# Mutations in a minibinder against a Vibrio DUF2726 protein

The target is a DUF2726 domain-containing protein from Vibrio, possibly a single domain of it. The site spans helices, strands and loops, mostly in its C-terminal half.

Target sequence: MDTTQDNLRKALDKSPLYKRSILNKSERNVYFALKKLTNSFKGEFYIYPQINLGEIISAPDSPTGTAAYSAINSKRVDFCIADRHFNPIAVIEFQGEGHFQGDAKLRDDIKYKAATKAGIYYEPIYDSELSRLDVVLETRLKPILDIANIKNRP

Starting 65-residue minibinder: ELMEQLKKFIKNIIPDSGLSEEEKKHRFYSAFRVYLRRVLGYDDDDDDDDDDDFEEFLEAFYKLL

Here is the predicted structure of the unmutated complex.
């Protein structure tokens, strides 16, 4: 008998578990702003919250590919926008104010590097931008969706 | 027509935010790779992210637009 599985079953027996919302209040506001934008494309794009990069980026079956995948398979982004063929187009990540404008550089960010190399747009959004989120999305994300929509037509 | 869409895209991303020039440049790089792959069909996979040649190409192209 697998004692590891028995220990897991015993742990579940000993504690209550509660459901939680997929999105908190501020994340829901972001979701609805994204939905407003994607609705203008009449069903050409889908929104996926809390997506793991390992679900949308792959690497070759090689030692270098395995190492690259290991860098991302535990990384998650707040939202992914995919086209109607379920291909990822863009990912959205919320950052503390000015995160990439100080010592941390956007070019060195693991999620940025992985998404960009895979051809997925990486959109960091700062806390100060949340009060004008519709304008930010219209300015920075809509052009990406416009470009992607050219290729979505069968 | 695609060049007009690209010029509008670049103008929207780069000139109108309080972001540093470094951050604007790398947001442009992220966006432009989407354009190259999905619209133009170019595979620009250089496996070395520290490859200065690829960054020099993007920077030169960015300055032309």
């Amino acid at each position: 008998m697998d004692t590891t599985q028995d220990n897991l079953r015993k742990a579940l027996d000993k504690s209550p578990l509660y459901k939680r919302s997929i999105l908190n209040k501020s994340e829901r506001n972001v979701y609805f702003a994204l939905k407003k934008l994607t609705n203008s494309f009449k069903g050409e794009f889908y929104i996926y919250p809390q997506i793991n990069l390992g679900e949308i980026i792959s690497a070759p079956d090689s030692p270098t590919g395995t190492a690259a995948y290991s860098a991302i398979n535990s990384k998650r982004v707040d939202f992914c926008i995919a086209d109607r063929h379920f291909n990822p187009i863009a990912v959205i990540e919320f950052q503390g104010e000015g995160h990439f404008q100080g010592d941390a550089k956007l070019r060195d960010d693991i999620k940025y590097k992985a998404a960009t190399k895979a051809g997925i747009y990486y959109e960091p959004i700062y806390d100060s931008e949340l009060s004008r989120l519709d304008v930010v999305l219209e300015t920075r994300l809509k052009p990406i969706l416009d470009i992607a929509n050219i290729k979505n037509r069968p | 027509e695609l060049m007009e869409q690209l010029k509008k895209f670049i103008k929207n991303i780069i000139p109108d935010s309080g972001l540093s020039e470094e951050e604007k440049k790398h947001r442009f790089y992220s966006a432009f790779r989407v354009y190259l792959r999905r619209v133009l069909g170019y595979d620009d996979d250089d496996d070395d992210d520290d490859d200065d040649d690829f960054e020099e190409f993007l920077e030169a192209f960015y300055k032309l637009l």

All structures and effects come from computation, not experiment. Each mutant is made from, and compared with, the incumbent, the best design so far. Mutations are always in the binder, and every residue numbered above 65 is the target's.

## Helix 2 and the N-terminus

The predicted affinity of the valine 34 to alanine mutant comes out behind that of the starting design. Neither docks convincingly, so contacts cannot explain this helix 2 result.

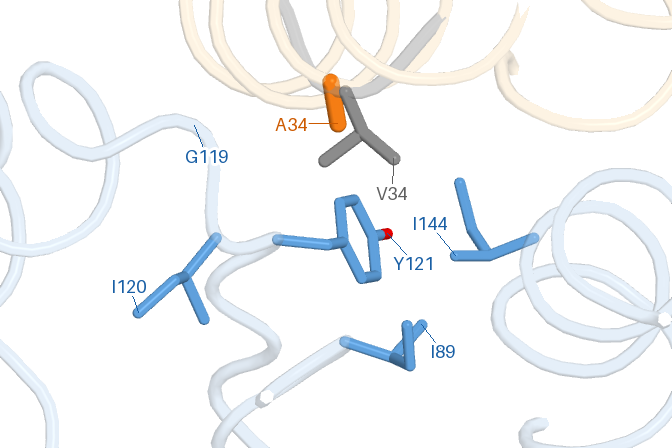
Valine 34 (gray) to alanine (orange), with target Ile89, Tyr121 and Ile144 in blue. The close-ups each come from a single predicted structure, whose polar contacts are dashed; a bond that most other predictions lack is treated as absent in the text.

Taken alone, the glutamate 1 to serine mutant may well bind more tightly, by prediction, and it becomes the incumbent. The binder now has a defined binding mode, although Ser1 makes no lasting target contact that would explain it.

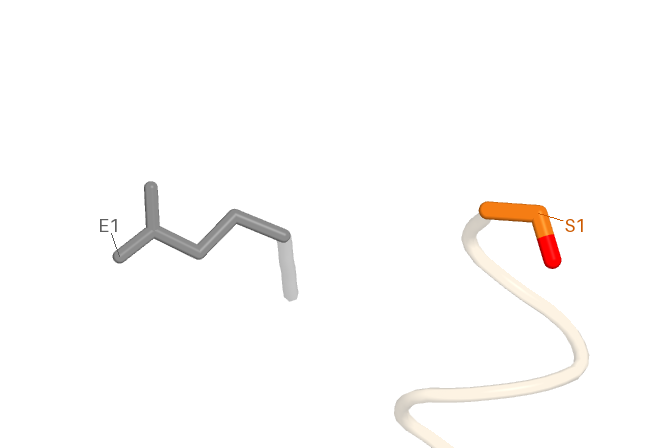
Glutamate 1 to serine, with the old binder overlaid on the new pose and no target residue nearby.

## Helices 1 and 2 against the target

Combining isoleucine 13 to glutamine, glutamate 23 to methionine and arginine 38 to glutamate seems to diminish predicted affinity sharply. In the incumbent, Ile13 of helix 1 rests on Pro143 and Ile144. On helix 2, Glu23 hydrogen-bonds to Tyr126 and Arg38 pairs with Asp83. Each replacement is a poor chemical match for those contacts, but the mutant cannot be placed reliably and no single cause emerges.

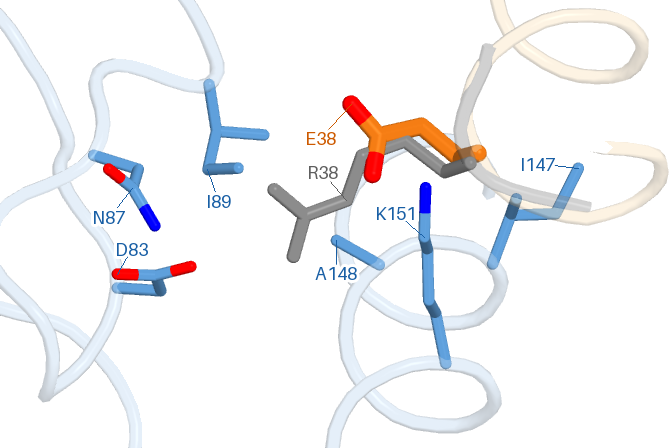
Arginine 38 to glutamate, with target Asp83, Ile89 and Ala148.

Computed against the incumbent, phenylalanine 9 to tryptophan is negative for binding. Phe9 of helix 1 lies against Ile147. The mutant has no clear placement, perhaps because the larger indole does not fit.

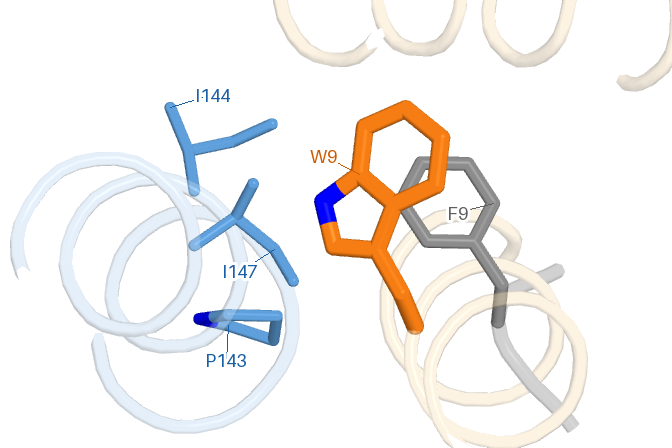
Phenylalanine 9 to tryptophan, with target Pro143, Ile144 and Ile147.

With leucine 19 to phenylalanine, arginine 27 to leucine, tyrosine 35 to valine and aspartate 51 to glutamine, the modelled grip is far looser. Beforehand, loop residue Leu19 touches Tyr126 and Tyr35 touches Ile147, while Arg27 of helix 2 and Asp51 of helix 3 form salt bridges with Glu123 and Lys117, respectively. Removing those charges may contribute to the uncertain docking, though neither change is isolated.

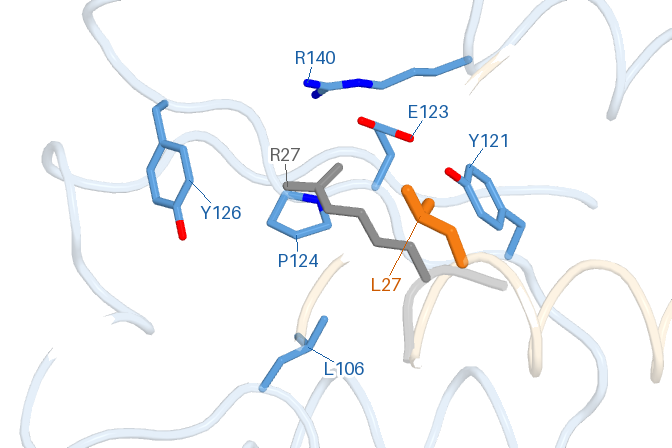
Arginine 27 to leucine, overlaid on the earlier pose, with target Glu123, Pro124 and Arg140.

Predicted binding after alanine 31 to glycine is much reduced. The Ala31 methyl group sits against Tyr121. Glycine removes it and may also loosen helix 2, either of which could explain why the mutant finds no settled position.

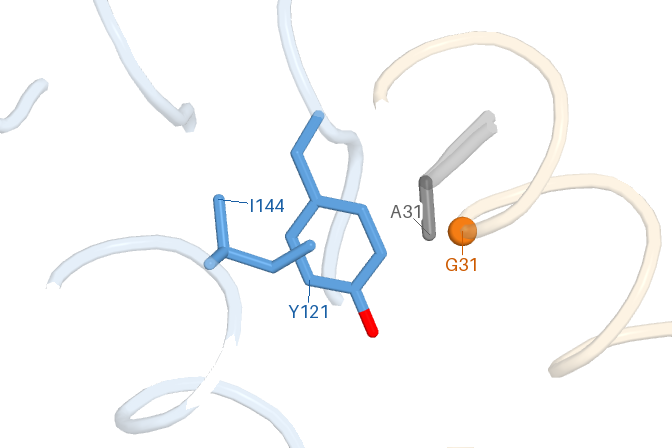
Alanine 31 to glycine, with target Tyr121 and Ile144.

With leucine 2 to proline, histidine 26 to asparagine and arginine 38 to isoleucine, predicted affinity comes out far ahead, and all three are carried forward. Pro2 meets Ile150, whereas leucine has no steady partner. Asn26 keeps histidine's contacts with Leu106, Arg107 and Tyr112. Ile38 gives up the Asp83 salt bridge and lies against Ala148 and Lys151. Along helix 1, Gln5 gains Asp146 and Ile147, Phe9 trades Ile147 for Tyr121, and Asn12 and Ile13 leave Pro143. That helix may be better seated, but the credit belongs to the set.

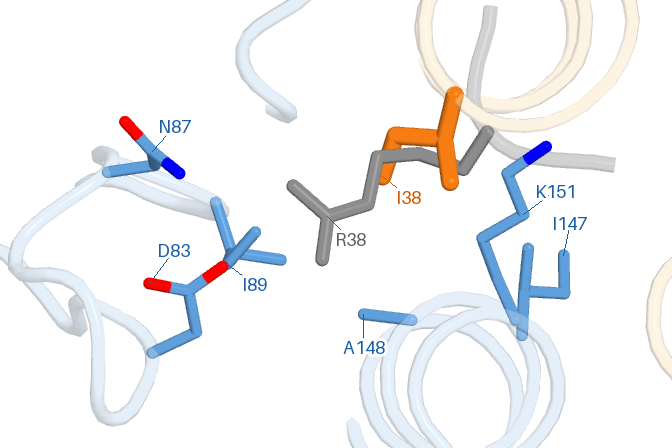
Arginine 38 to isoleucine, with target Asp83, Ala148 and Lys151.

The mutant carrying leucine 6 to valine, phenylalanine 9 to valine and glutamate 59 to asparagine is expected to bind far less tightly. Leu6 covers Ile147, and Phe9 nestles among Tyr121, Arg140, Pro143 and Ile144, while Glu59 of helix 3 has no stable contact. Docking becomes unreliable, plausibly because valines underfill this patch and favor helices less.

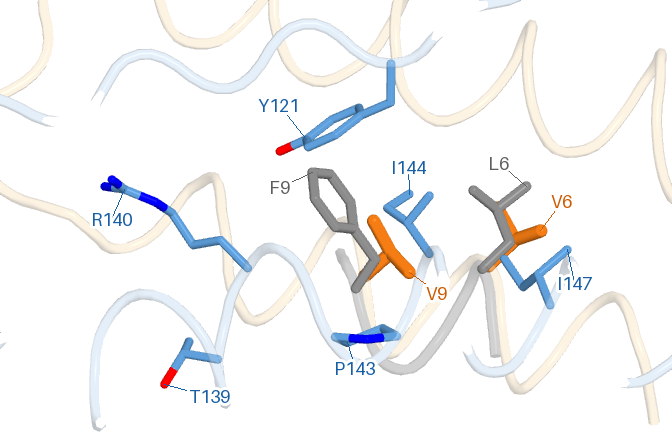
Phenylalanine 9 and leucine 6 to valine, with target Tyr121, Ile144 and Ile147.

## The loops and the face of helix 2

Aspartate 44 to glycine seems to enhance predicted affinity and is retained. Asp44, in the loop before helix 3, has no persistent partner, and Gly44 only grazes Lys117. Contacts explain little, though glycine may relax this very acidic loop.

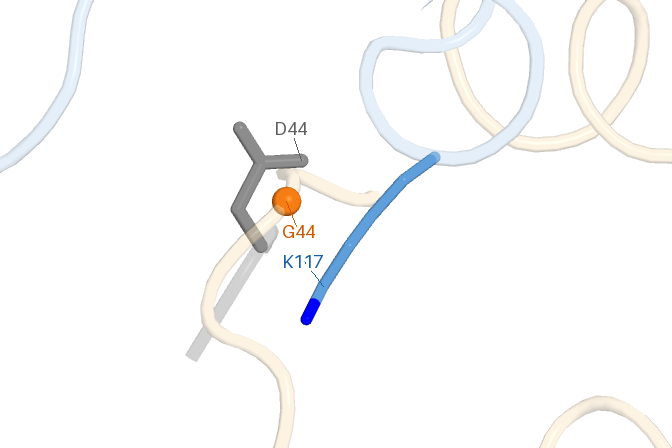
Aspartate 44 to glycine, with target Lys117.

For glutamate 23 to glutamine, the computed outcome is strongly negative for binding. Glutamine preserves the hydrogen bond and packing with Tyr126, so local contacts do not explain the drop. The charge itself may matter. Farther along helix 2, Val34 loses Ile144, and Arg37 loses hydrogen bonds to the backbone of Pro88 and Gly119.

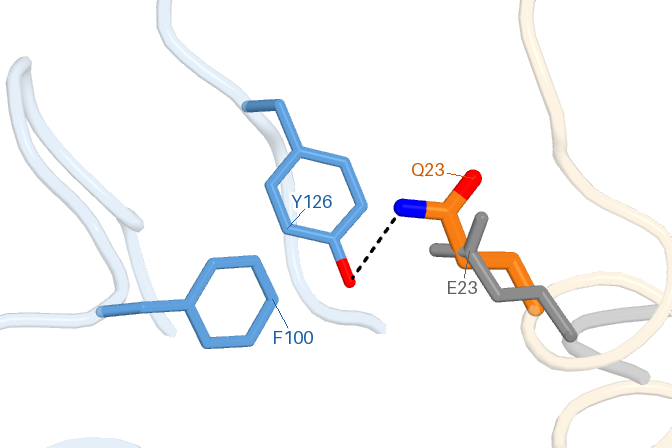
Glutamate 23 to glutamine, with target Phe100 and Tyr126.

The serine 30 to phenylalanine mutant's predicted grip is far looser than the incumbent's. Ser30 tucks against Tyr121 and hydrogen-bonds to Thr116 and the Tyr122 backbone. A phenyl ring cannot make those bonds and probably lacks room, and no convincing complex forms.

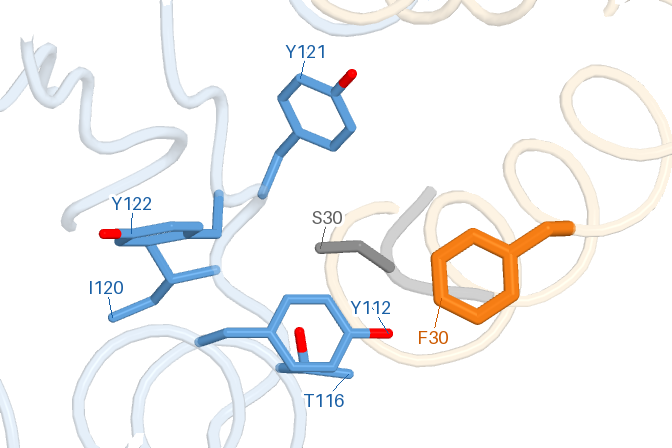
Serine 30 to phenylalanine, overlaid on the earlier pose, with target Thr116, Tyr121 and Tyr122.

After glutamate 23 to glutamine, glycine 41 to asparagine and aspartate 43 to serine, modelled binding is greatly reduced. The mutant's position is unresolved. Neither loop residue contacts the target steadily in the incumbent, and the Glu23 mutation, already harmful alone, could account for the loss.

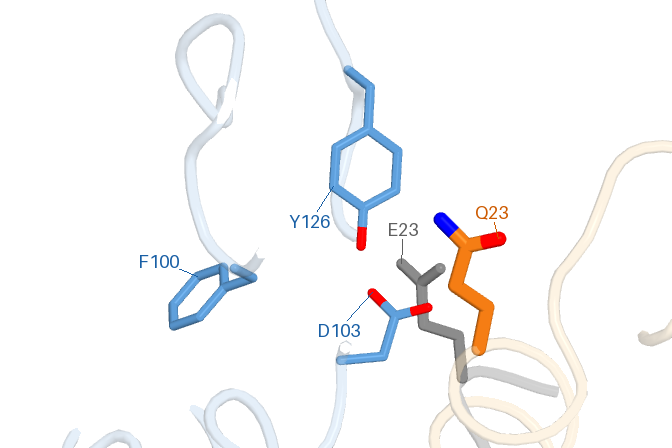
Glutamate 23 to glutamine, with target Phe100, Asp103 and Tyr126.

With glutamine 5 to alanine, arginine 33 to lysine and valine 34 to histidine, computed affinity comes out far behind. Ala5 keeps the contacts with Asp146 and Ile147. Lys33 stays on Thr116 but lacks arginine's hydrogen bond to the Lys117 backbone. Where valine touches Ile120, Tyr121 and Ile144, His34 bonds to the backbone of Ile89, Gly119 and Ile144, and Arg37 again loses backbone bonds. Burying a polar ring may cost more than its new bonds return, though this is not tested separately.

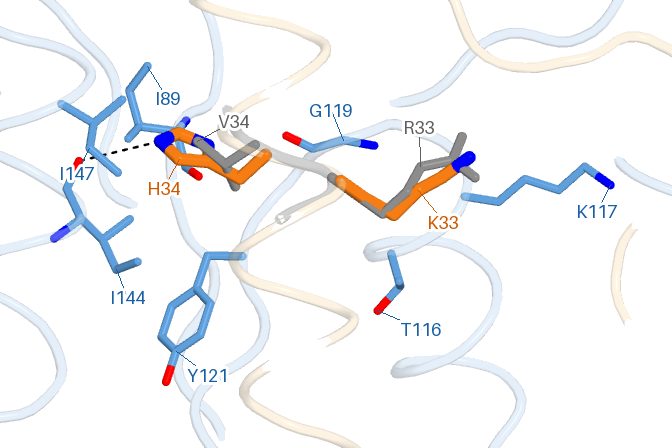
Valine 34 to histidine and arginine 33 to lysine, with target Ile89, Lys117 and Ile144.

Together, serine 1 to glutamate, leucine 19 to alanine, alanine 31 to leucine and isoleucine 38 to threonine give a mutant predicted to bind far less tightly. In the incumbent, Ser1 brushes Ile150, Leu19 now leans on Arg140, Ala31 meets Tyr121, and Ile38 meets Ala148 and Lys151. Lost nonpolar packing, crowding at position 31 or the restored Glu1 could each underlie the poorly defined docking.

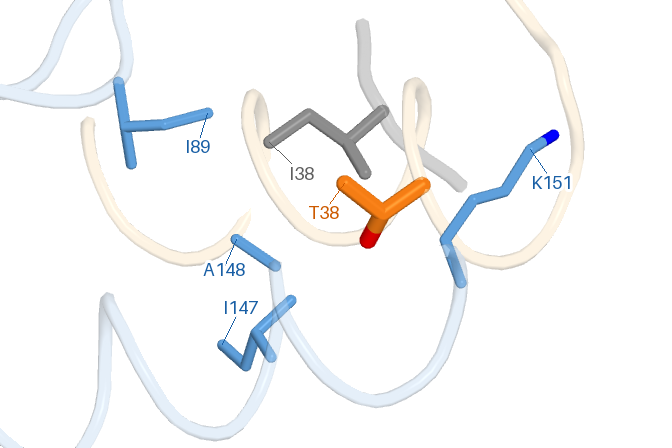
Isoleucine 38 to threonine, with target Ala148 and Lys151.

Leucine 19 to alanine alone seems to diminish modelled affinity greatly. No dependable placement remains, and alanine is probably too short to reach Arg140. This mutation could suffice to explain the preceding result.

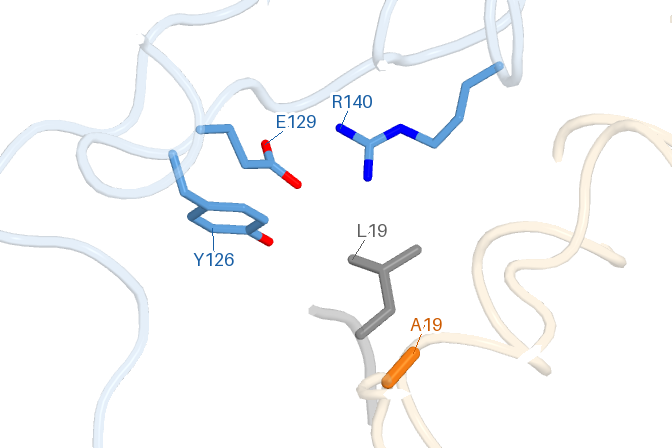
Leucine 19 to alanine, with target Tyr126, Glu129 and Arg140.

Computed against the incumbent, glutamine 5 to alanine, asparagine 26 to aspartate, valine 34 to leucine and isoleucine 38 to leucine are jointly positive for binding, and all are kept. Asp26 retains asparagine's contacts and adds a salt bridge to Arg107 and a hydrogen bond to its backbone. Leu34 shifts onto Ile89 and Gly119, Leu38 keeps Ala148 but not Lys151, and Ala5 holds glutamine's contacts. The new charge pair is a plausible but unproven contributor. Ala5 appears in both a gain and a loss, so its own effect is unclear.

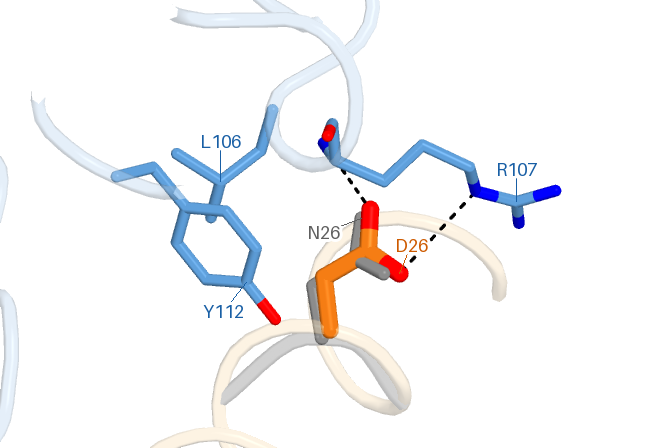
Asparagine 26 to aspartate, with target Leu106, Arg107 and Tyr112.

On this new background, glutamate 23 to glutamine gives a looser predicted grip. Glu23 here hydrogen-bonds to Gln101 and Tyr126, whereas Gln23 merely skims Tyr126, and neighboring Glu22 loses its salt bridge with Lys105. The carboxylate appears to help anchor this end of helix 2.

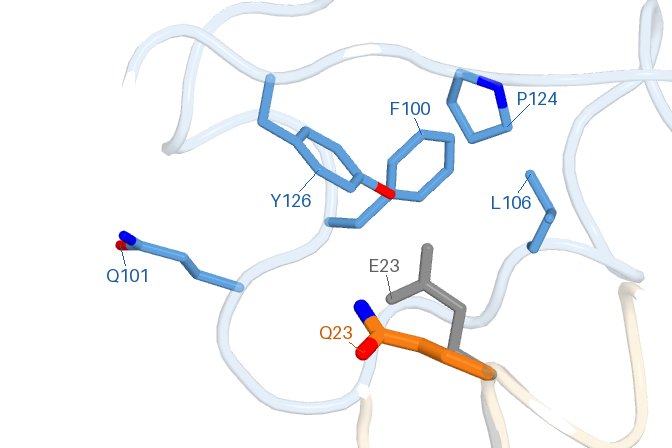
Glutamate 23 to glutamine, with target Gln101 and Tyr126.

## The whole interface

The best design carries Ser1, Pro2, Ala5, Asp26, Leu34, Leu38 and Gly44. It has a well-defined modelled interface and is predicted to bind far better than the start.

Final sequence: SPMEALKKFIKNIIPDSGLSEEEKKDRFYSAFRLYLRLVLGYDGDDDDDDDDDFEEFLEAFYKLL

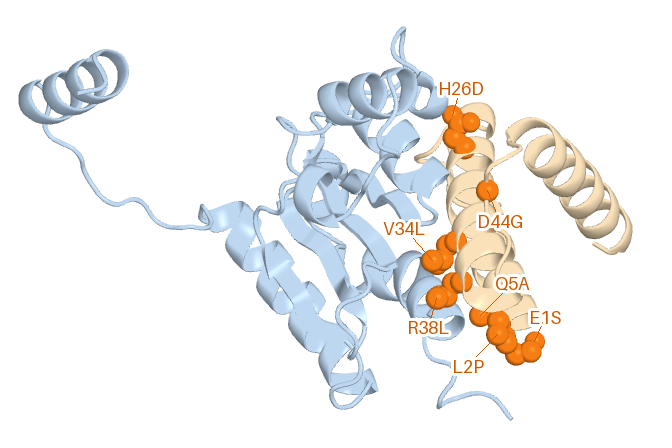
The final complex, with the target pale blue, the binder pale orange and side chains that differ from the start as orange spheres.

The predictions favor a binder that engages mainly through two helices. Helix 1 lays nonpolar side chains, notably Leu6 and Phe9, on the patch around target Pro143, Ile144 and Ile147, with phenylalanine preferred over tryptophan. In the following loop, leucine suits position 19 much better than alanine.

Helix 2 begins with charged partners: Glu22 and Asp26 for the basic patch at Lys105 and Arg107, Glu23 for Gln101 and Tyr126, and Arg27 for Glu123. Its middle fits against Tyr121 through small residues, a hydrogen-bonding serine at 30 and alanine at 31. At its far end, Arg33 and Arg37 bond to the target backbone, and the favored designs have aliphatic residues at 34 and 38, although support for these comes mostly from contacts and combined mutations.

The single mutations argue most strongly against replacing Glu23 with its neutral amide, shortening Leu19, placing a bulky ring at position 30 or removing the methyl group at 31.